Q: The target is a DNA-binding HxlR family transcriptional regulator from Actinomycetes, possibly a single domain of it.

Target sequence: MLSGKWTAMLVRELLCGPLRFGELRAALGNPSAKTLTDRLRALEHDGVLTRTLYPEIPPRVEYELTERGRELWPVLTALHDWGVGHPRA

Starting minibinder: SSAEAFVNVAVEIVIDELRDIISRVRRDLDDDDDDDDDDDDDDDDEELLIALRALLDRVEQLMNKIFERNNVPPPERFVKFFRSLRAL

Folding the sequences together gives this model.
Amino acid sequence: MLSGKWTAMLVRELLCGPLRFGELRAALGNPSAKTLTDRLRALEHDGVLTRTLYPEIPPRVEYELTERGRELWPVLTALHDWGVGHPRA
Amino acid sequence: SSAEAFVNVAVEIVIDELRDIISRVRRDLDDDDDDDDDDDDDDDDEELLIALRALLDRVEQLMNKIFERNNVPPPERFVKFFRSLRAL
């Protein structure tokens, strides 16, 4: 159950566009590199996001939501907006 | 299938978020139940429950759109979760 919570955060961070590994890691509160790598691999396998390698020196890797992954935008936004709007708890 | 895998991940994410929200709401309501005062706390509790119901309805609607778009029937886990929220 712990894994589903930061997965929502990860997807929300990618709604604004592609991000690099270090940017995602910082946005999520610096989880271990292994934890983040494993989750990105699972989400890629399940069709939520893609990984793109740009052949620069050094190489640049970016993660981006798929079209299917972007279908989560409205529901994750509703969940997030509710939490921000109801600070009592 | 790819569509089923995505939908299952979507359901898992949404149920986890909703469980967290519901748990916070229950904590807030339990703090107020021990007192016999009916001052401002009753009005706040009613608004909180109304807002929670609105969230649940909207989330159910949005998730059903995802199921339709991906040509996948609503997963049983999703159906059972929302049915349990409407039970006594």

A: Every structure and effect on binding discussed here comes from computational prediction, not from measurement.

Q: What happens when the binder gets V14A, V25T and R58K?

A: Predicted affinity decreases, so the starting design stays. In the binder's first helix, V14 rests against the target's V75 and V25 against its W82, but the smaller alanine and more polar threonine only graze them. K58 keeps the arginine's contact with target A78. Thinner hydrophobic packing is the likely cost.

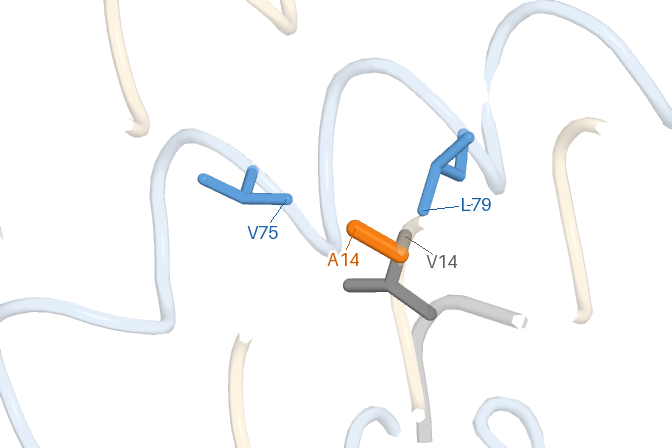
V14A near target V75 and L79, with the old side chain gray, the new one orange and target residues blue. In every panel, a dashed line is a polar contact in that particular model; a bond that most other predictions lack is treated as absent in the text.

Q: And the mutant with I13S, D16F and L55Y?

A: It is expected to be a much weaker binder. S13 gives up the isoleucine's contacts with target T7 and A8, and F16 loses the aspartate's contact with target M1. In the second helix, Y55 keeps the leucine's partners, target A78, L79 and W82, and hydrogen-bonds to the A78 backbone, which apparently cannot offset the losses.

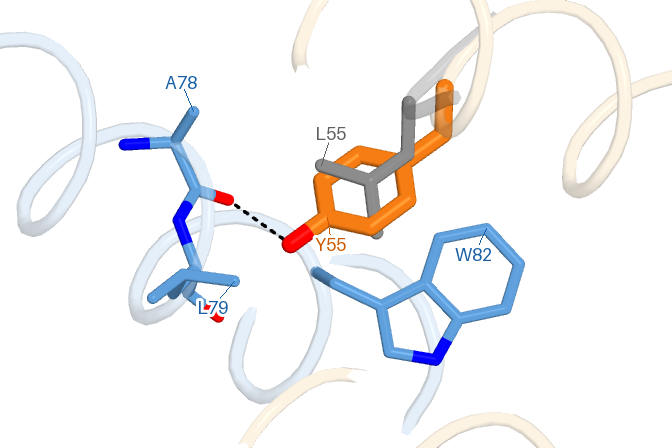
L55Y beside target A78, L79 and W82.

Q: What about A3L, E17K and L55F?

A: Predicted affinity hardly moves. L3 leans on target R68, which alanine only brushed, while K17 keeps target L79 but loses A8. F55 covers the same hydrophobic patch as leucine, so an aromatic ring seems to fit there. The starting design remains the best design so far.

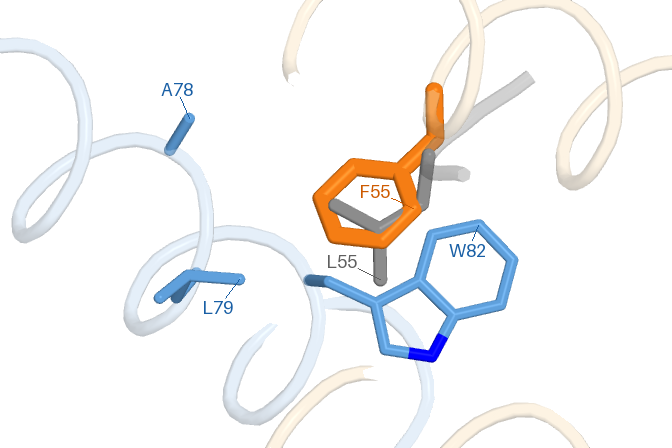
L55F with target A78, L79 and W82.

Q: Suppose E17K comes with L52A and R77Q instead?

A: That mutant is expected to be a weaker binder. K17 again loses target A8, position 52 only skims target W82 before and after, and position 77 makes no lasting contact. Since E17K also appeared in a neutral mutant, suspicion falls on the other swaps, but the contacts don't explain the drop.

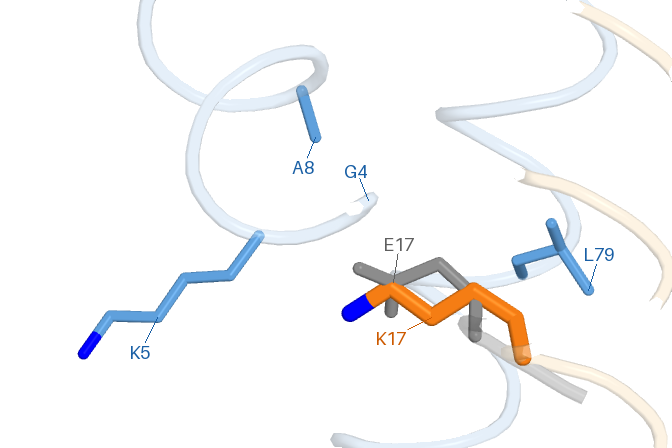
E17K among target G4, K5, A8 and L79.

Q: How do A5F, V14L and D45E fare?

A: Predicted affinity decreases. F5 gains contact with the target's H45 and D46, but the binder's E45 loses the aspartate's salt bridge to target R88. L14, like alanine earlier, scarcely reaches target V75, suggesting that valine's shape matters more than bulk there.

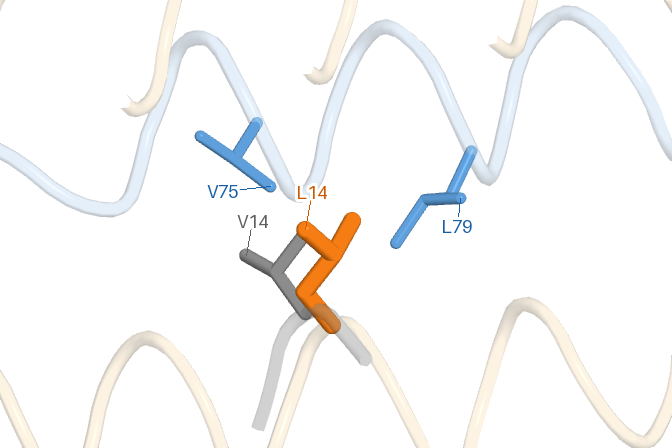
V14L near target V75 and L79.

Q: What do A5G and E46R do?

A: Predicted affinity increases, and this becomes the best design so far, with both swaps carried forward. The contacts offer no explanation. Position 5 only brushes target D46 either way, the binder's own position 46 has no lasting partner, and binder F6 even loses touch with target V48.

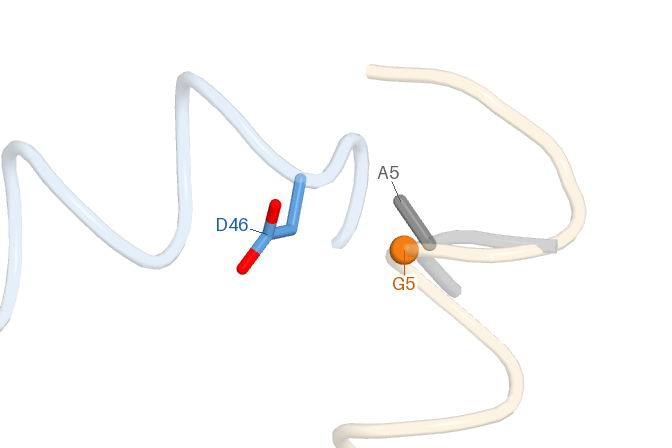
A5G next to target D46.

Q: On that design, what about A51S and R86L?

A: Predicted affinity is essentially unchanged, so neither is kept. S51 retains the alanine's backbone hydrogen bond to target W82 and adds hydrogen bonds to the target's W82 and H86, while the binder's position 86 stays out of contact. The new bonds may merely replace bonds to water.

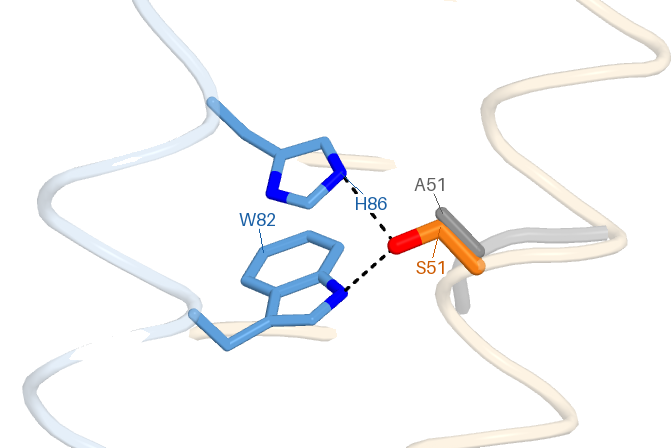
A51S with target W82 and H86.

Q: And V25L with L62K?

A: The mutant is expected to bind about as well as the best design so far. L25 holds target W82 and extends to A89. K62 keeps the leucine's contacts with target P74 and V75 and adds A78, presumably because lysine's hydrocarbon stem can stand in for leucine.

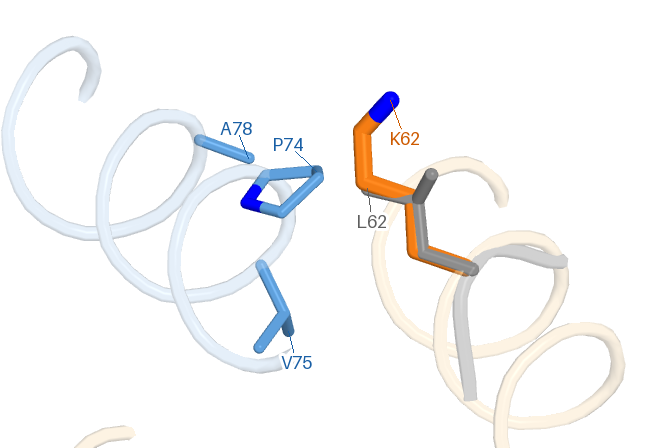
L62K against target P74, V75 and A78.

Q: What follows from S2D, L52N and I66E?

A: A weaker binder is expected. I66 lay against target E71, and glutamate there brings like charges together, while binder N70 loses its hydrogen bond to E71. That repulsion is a plausible cause. N52 gains a hydrogen bond to target W82, and position 2 remains marginal.

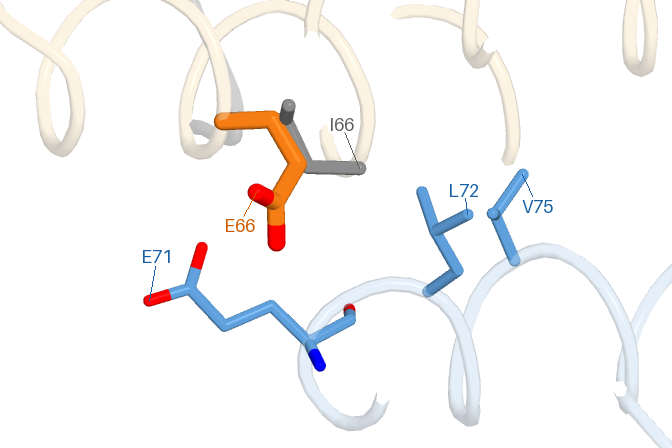
I66E near target E71, L72 and V75.

Q: How about S2N, E12S and E17I?

A: This mutant is expected to be a stronger binder and becomes the best design so far, keeping all three swaps. E12 touched target G4 and formed a salt bridge with R39, and serine drops both. E17 met target A8 and L79 and paired with R12, whereas I17 settles against G4, K5 and L79. N2 makes only glancing contacts. Hydrophobic packing at 17 may outweigh the lost salt bridges, though no swap is tested alone.

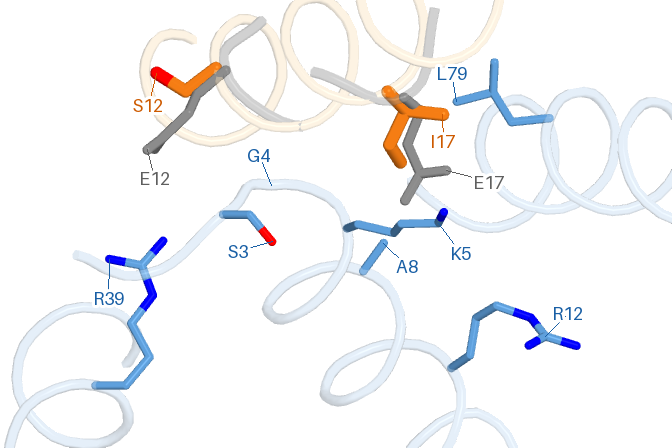
E17I and E12S amid target G4, K5, A8, R12, R39 and L79.

Q: From there, what do D40E and K65A change?

A: Predicted affinity stays level, and neither is adopted. Both sit in the second helix without a lasting target contact before or after, which fits the lack of effect.

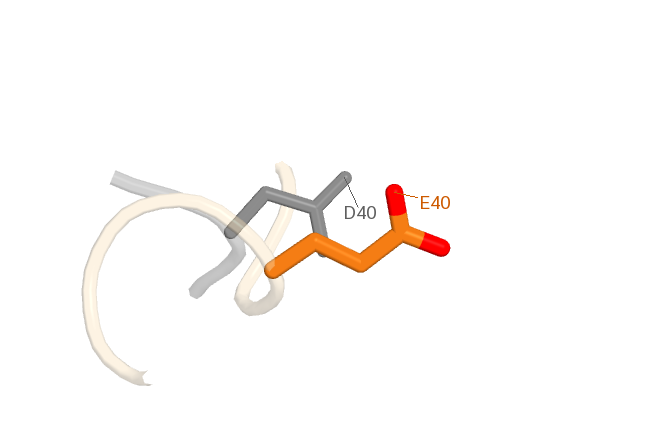
D40E, with no target residue close enough to draw.

Q: What about F6A, L62F and I66Y?

A: There is no appreciable change in predicted affinity. A6 keeps a backbone hydrogen bond to target D46 and contact with R68, but loses the ring's contacts with V48, G69 and L72. F62 and Y66 both newly reach target L72, and Y66 hydrogen-bonds to the R68 backbone. The new rings may compensate for the missing one.

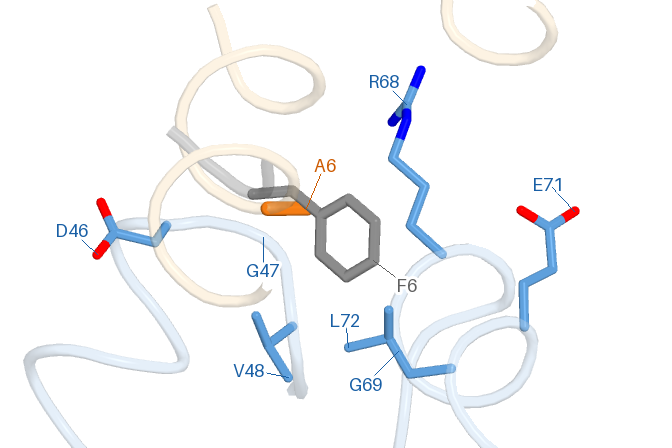
F6A with target D46, V48, R68, G69 and L72.

Q: And A3R, A10M and L52W?

A: Predicted affinity decreases sharply. R3 puts a positive charge near target R68, which alanine only grazed. M10 presses against target L72 while binder F6 loses that contact, and W52 has less contact with target W82 than leucine had. Repulsion and crowding could both contribute.

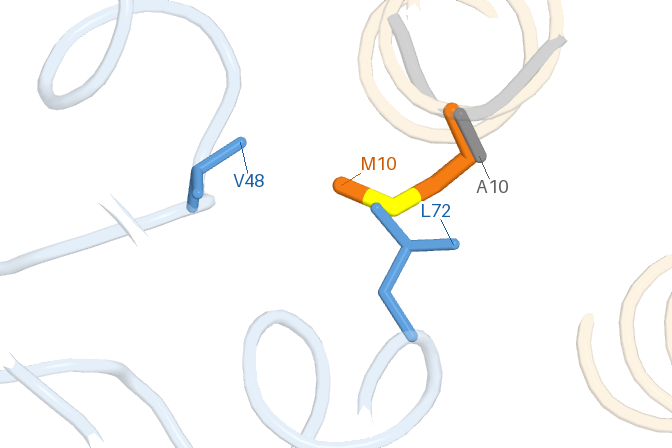
A10M near target V48 and L72.

Q: What happens with L52F, L55I and I66V?

A: The mutant is expected to be a weaker binder. F52 loosens the leucine's contact with target W82, and the shorter V66 hardly reaches target E71. I55 still meets target A78, L79 and W82, so the looser fit at 52 and 66 is the likelier cause.

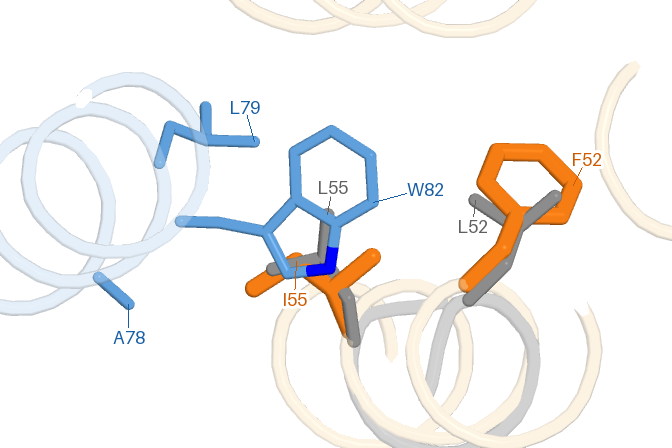
L55I and L52F by target A78, L79 and W82.

Q: How do L18V and R69I compare?

A: Predicted affinity is about the same. V18 largely withdraws from target L79, and I69 from target E71. Neither original contact appears essential.

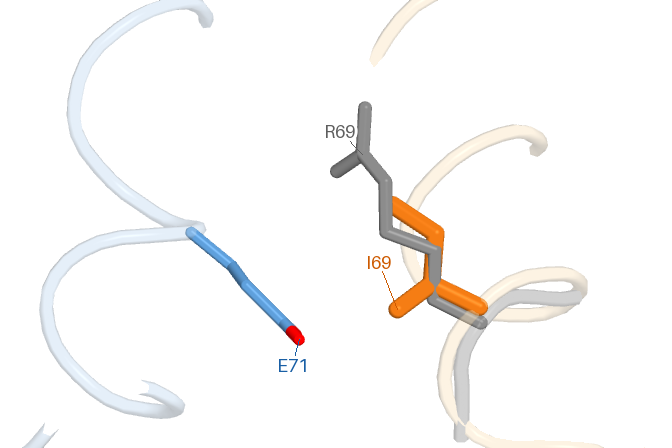
R69I beside target E71.

Q: What about I21P and N70F?

A: Predicted affinity decreases. F70 lies against target R68 and E71 but cannot make the asparagine's side-chain hydrogen bonds to them. P21 still touches target W82, although proline lacks the backbone hydrogen a helix relies on and may distort it. Either swap could be responsible.

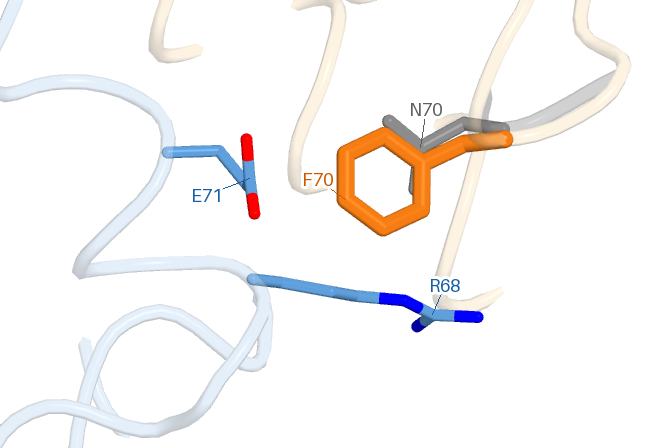
N70F with target R68 and E71.

Q: And R24Q with R69Q?

A: Binding is expected to be much the same. The glutamines keep the arginines' contacts, Q24 with target R88 and Q69 with target E71, so positive charge seems unnecessary at these positions.

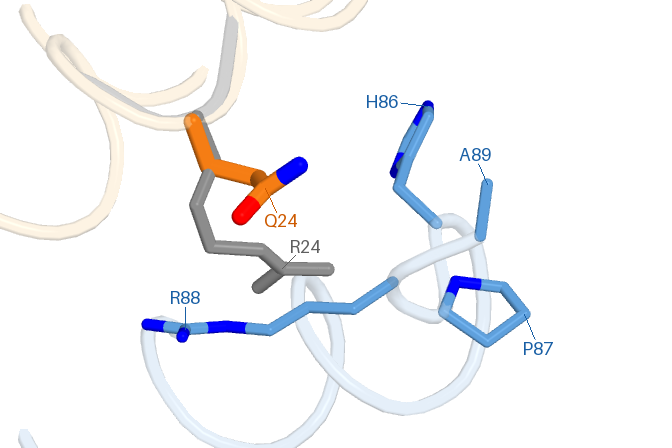
R24Q near target H86, P87, R88 and A89.

Q: What do I13W, M63H and N70E do?

A: A far weaker binder is expected, and its placement on the target is too uncertain to read new contacts. Previously I13 met target T7, M63 met V75, and N70 hydrogen-bonded to R68 and E71. Tryptophan may be too bulky, histidine too polar, and glutamate repelled by E71, but these are only inferences.

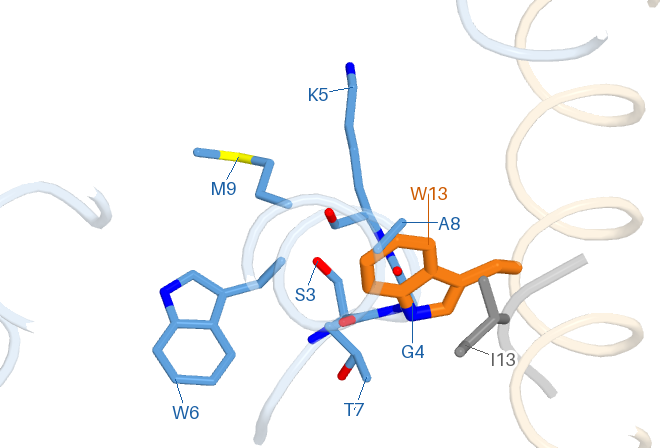
I13W laid onto the earlier design's pose, among target S3 through M9.

Q: How about I21Y and L48F?

A: Predicted affinity holds steady, so neither is kept. Both rings preserve the contacts with target W82. Y21 also reaches target G83 and hydrogen-bonds to the L79 backbone, and F48 reaches target H86. This edge seems to accept aromatics without rewarding them.

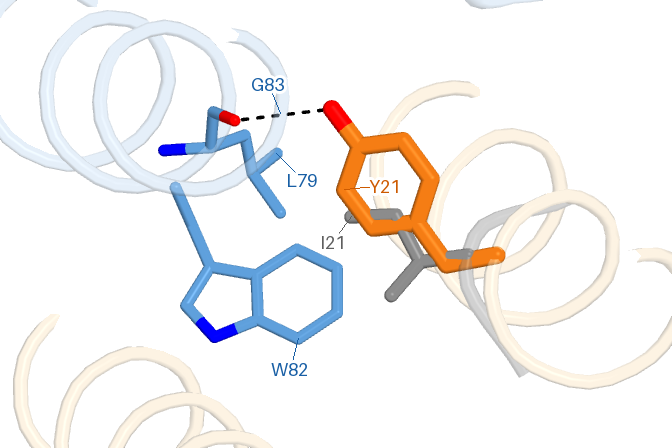
I21Y with target L79, W82 and G83.

Q: Which design comes out best overall?

A: The one carrying S2N, A5G, E12S, E17I and E46R. It is expected to be a stronger binder than the start, and its interface is confidently predicted.

Final sequence: SNAEGFVNVAVSIVIDILRDIISRVRRDLDDDDDDDDDDDDDDDDRELLIALRALLDRVEQLMNKIFERNNVPPPERFVKFFRSLRAL

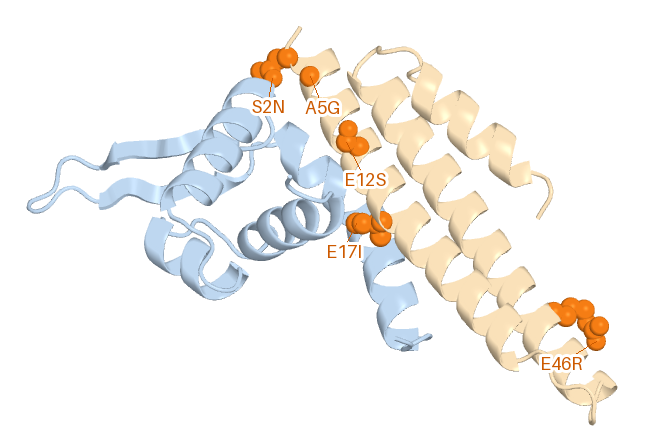
The final complex, target pale blue and binder pale orange, with side chains that differ from the start as orange spheres.

Q: What does this target want from a binder?

A: The predictions favor two helices laying hydrophobic side chains along the target's V75, A78, L79 and W82. Binder V14, V59, L62 and M63 cover V75, while I17, L18, L55 and V59 meet L79, and I21, V25, L48, L52 and L55 surround W82. Binder F6 lies by target L72, I13 by T7, and N70 hydrogen-bonds to R68 and E71.

Because swaps came in groups, individual preferences are inferred. The predictions favor isoleucine at binder positions 13 and 17, valine at 14, leucine at 52 and asparagine at 70, since every mutant altering 13, 14, 52 or 70 lost predicted affinity. Positions 24, 62 and 69 look tolerant, and aromatics can fit at 21, 48 and 55. The predictions argue against acidic residues facing target E71, arginine beside target R68, proline within the first helix, and counting on extra hydrogen bonds alone.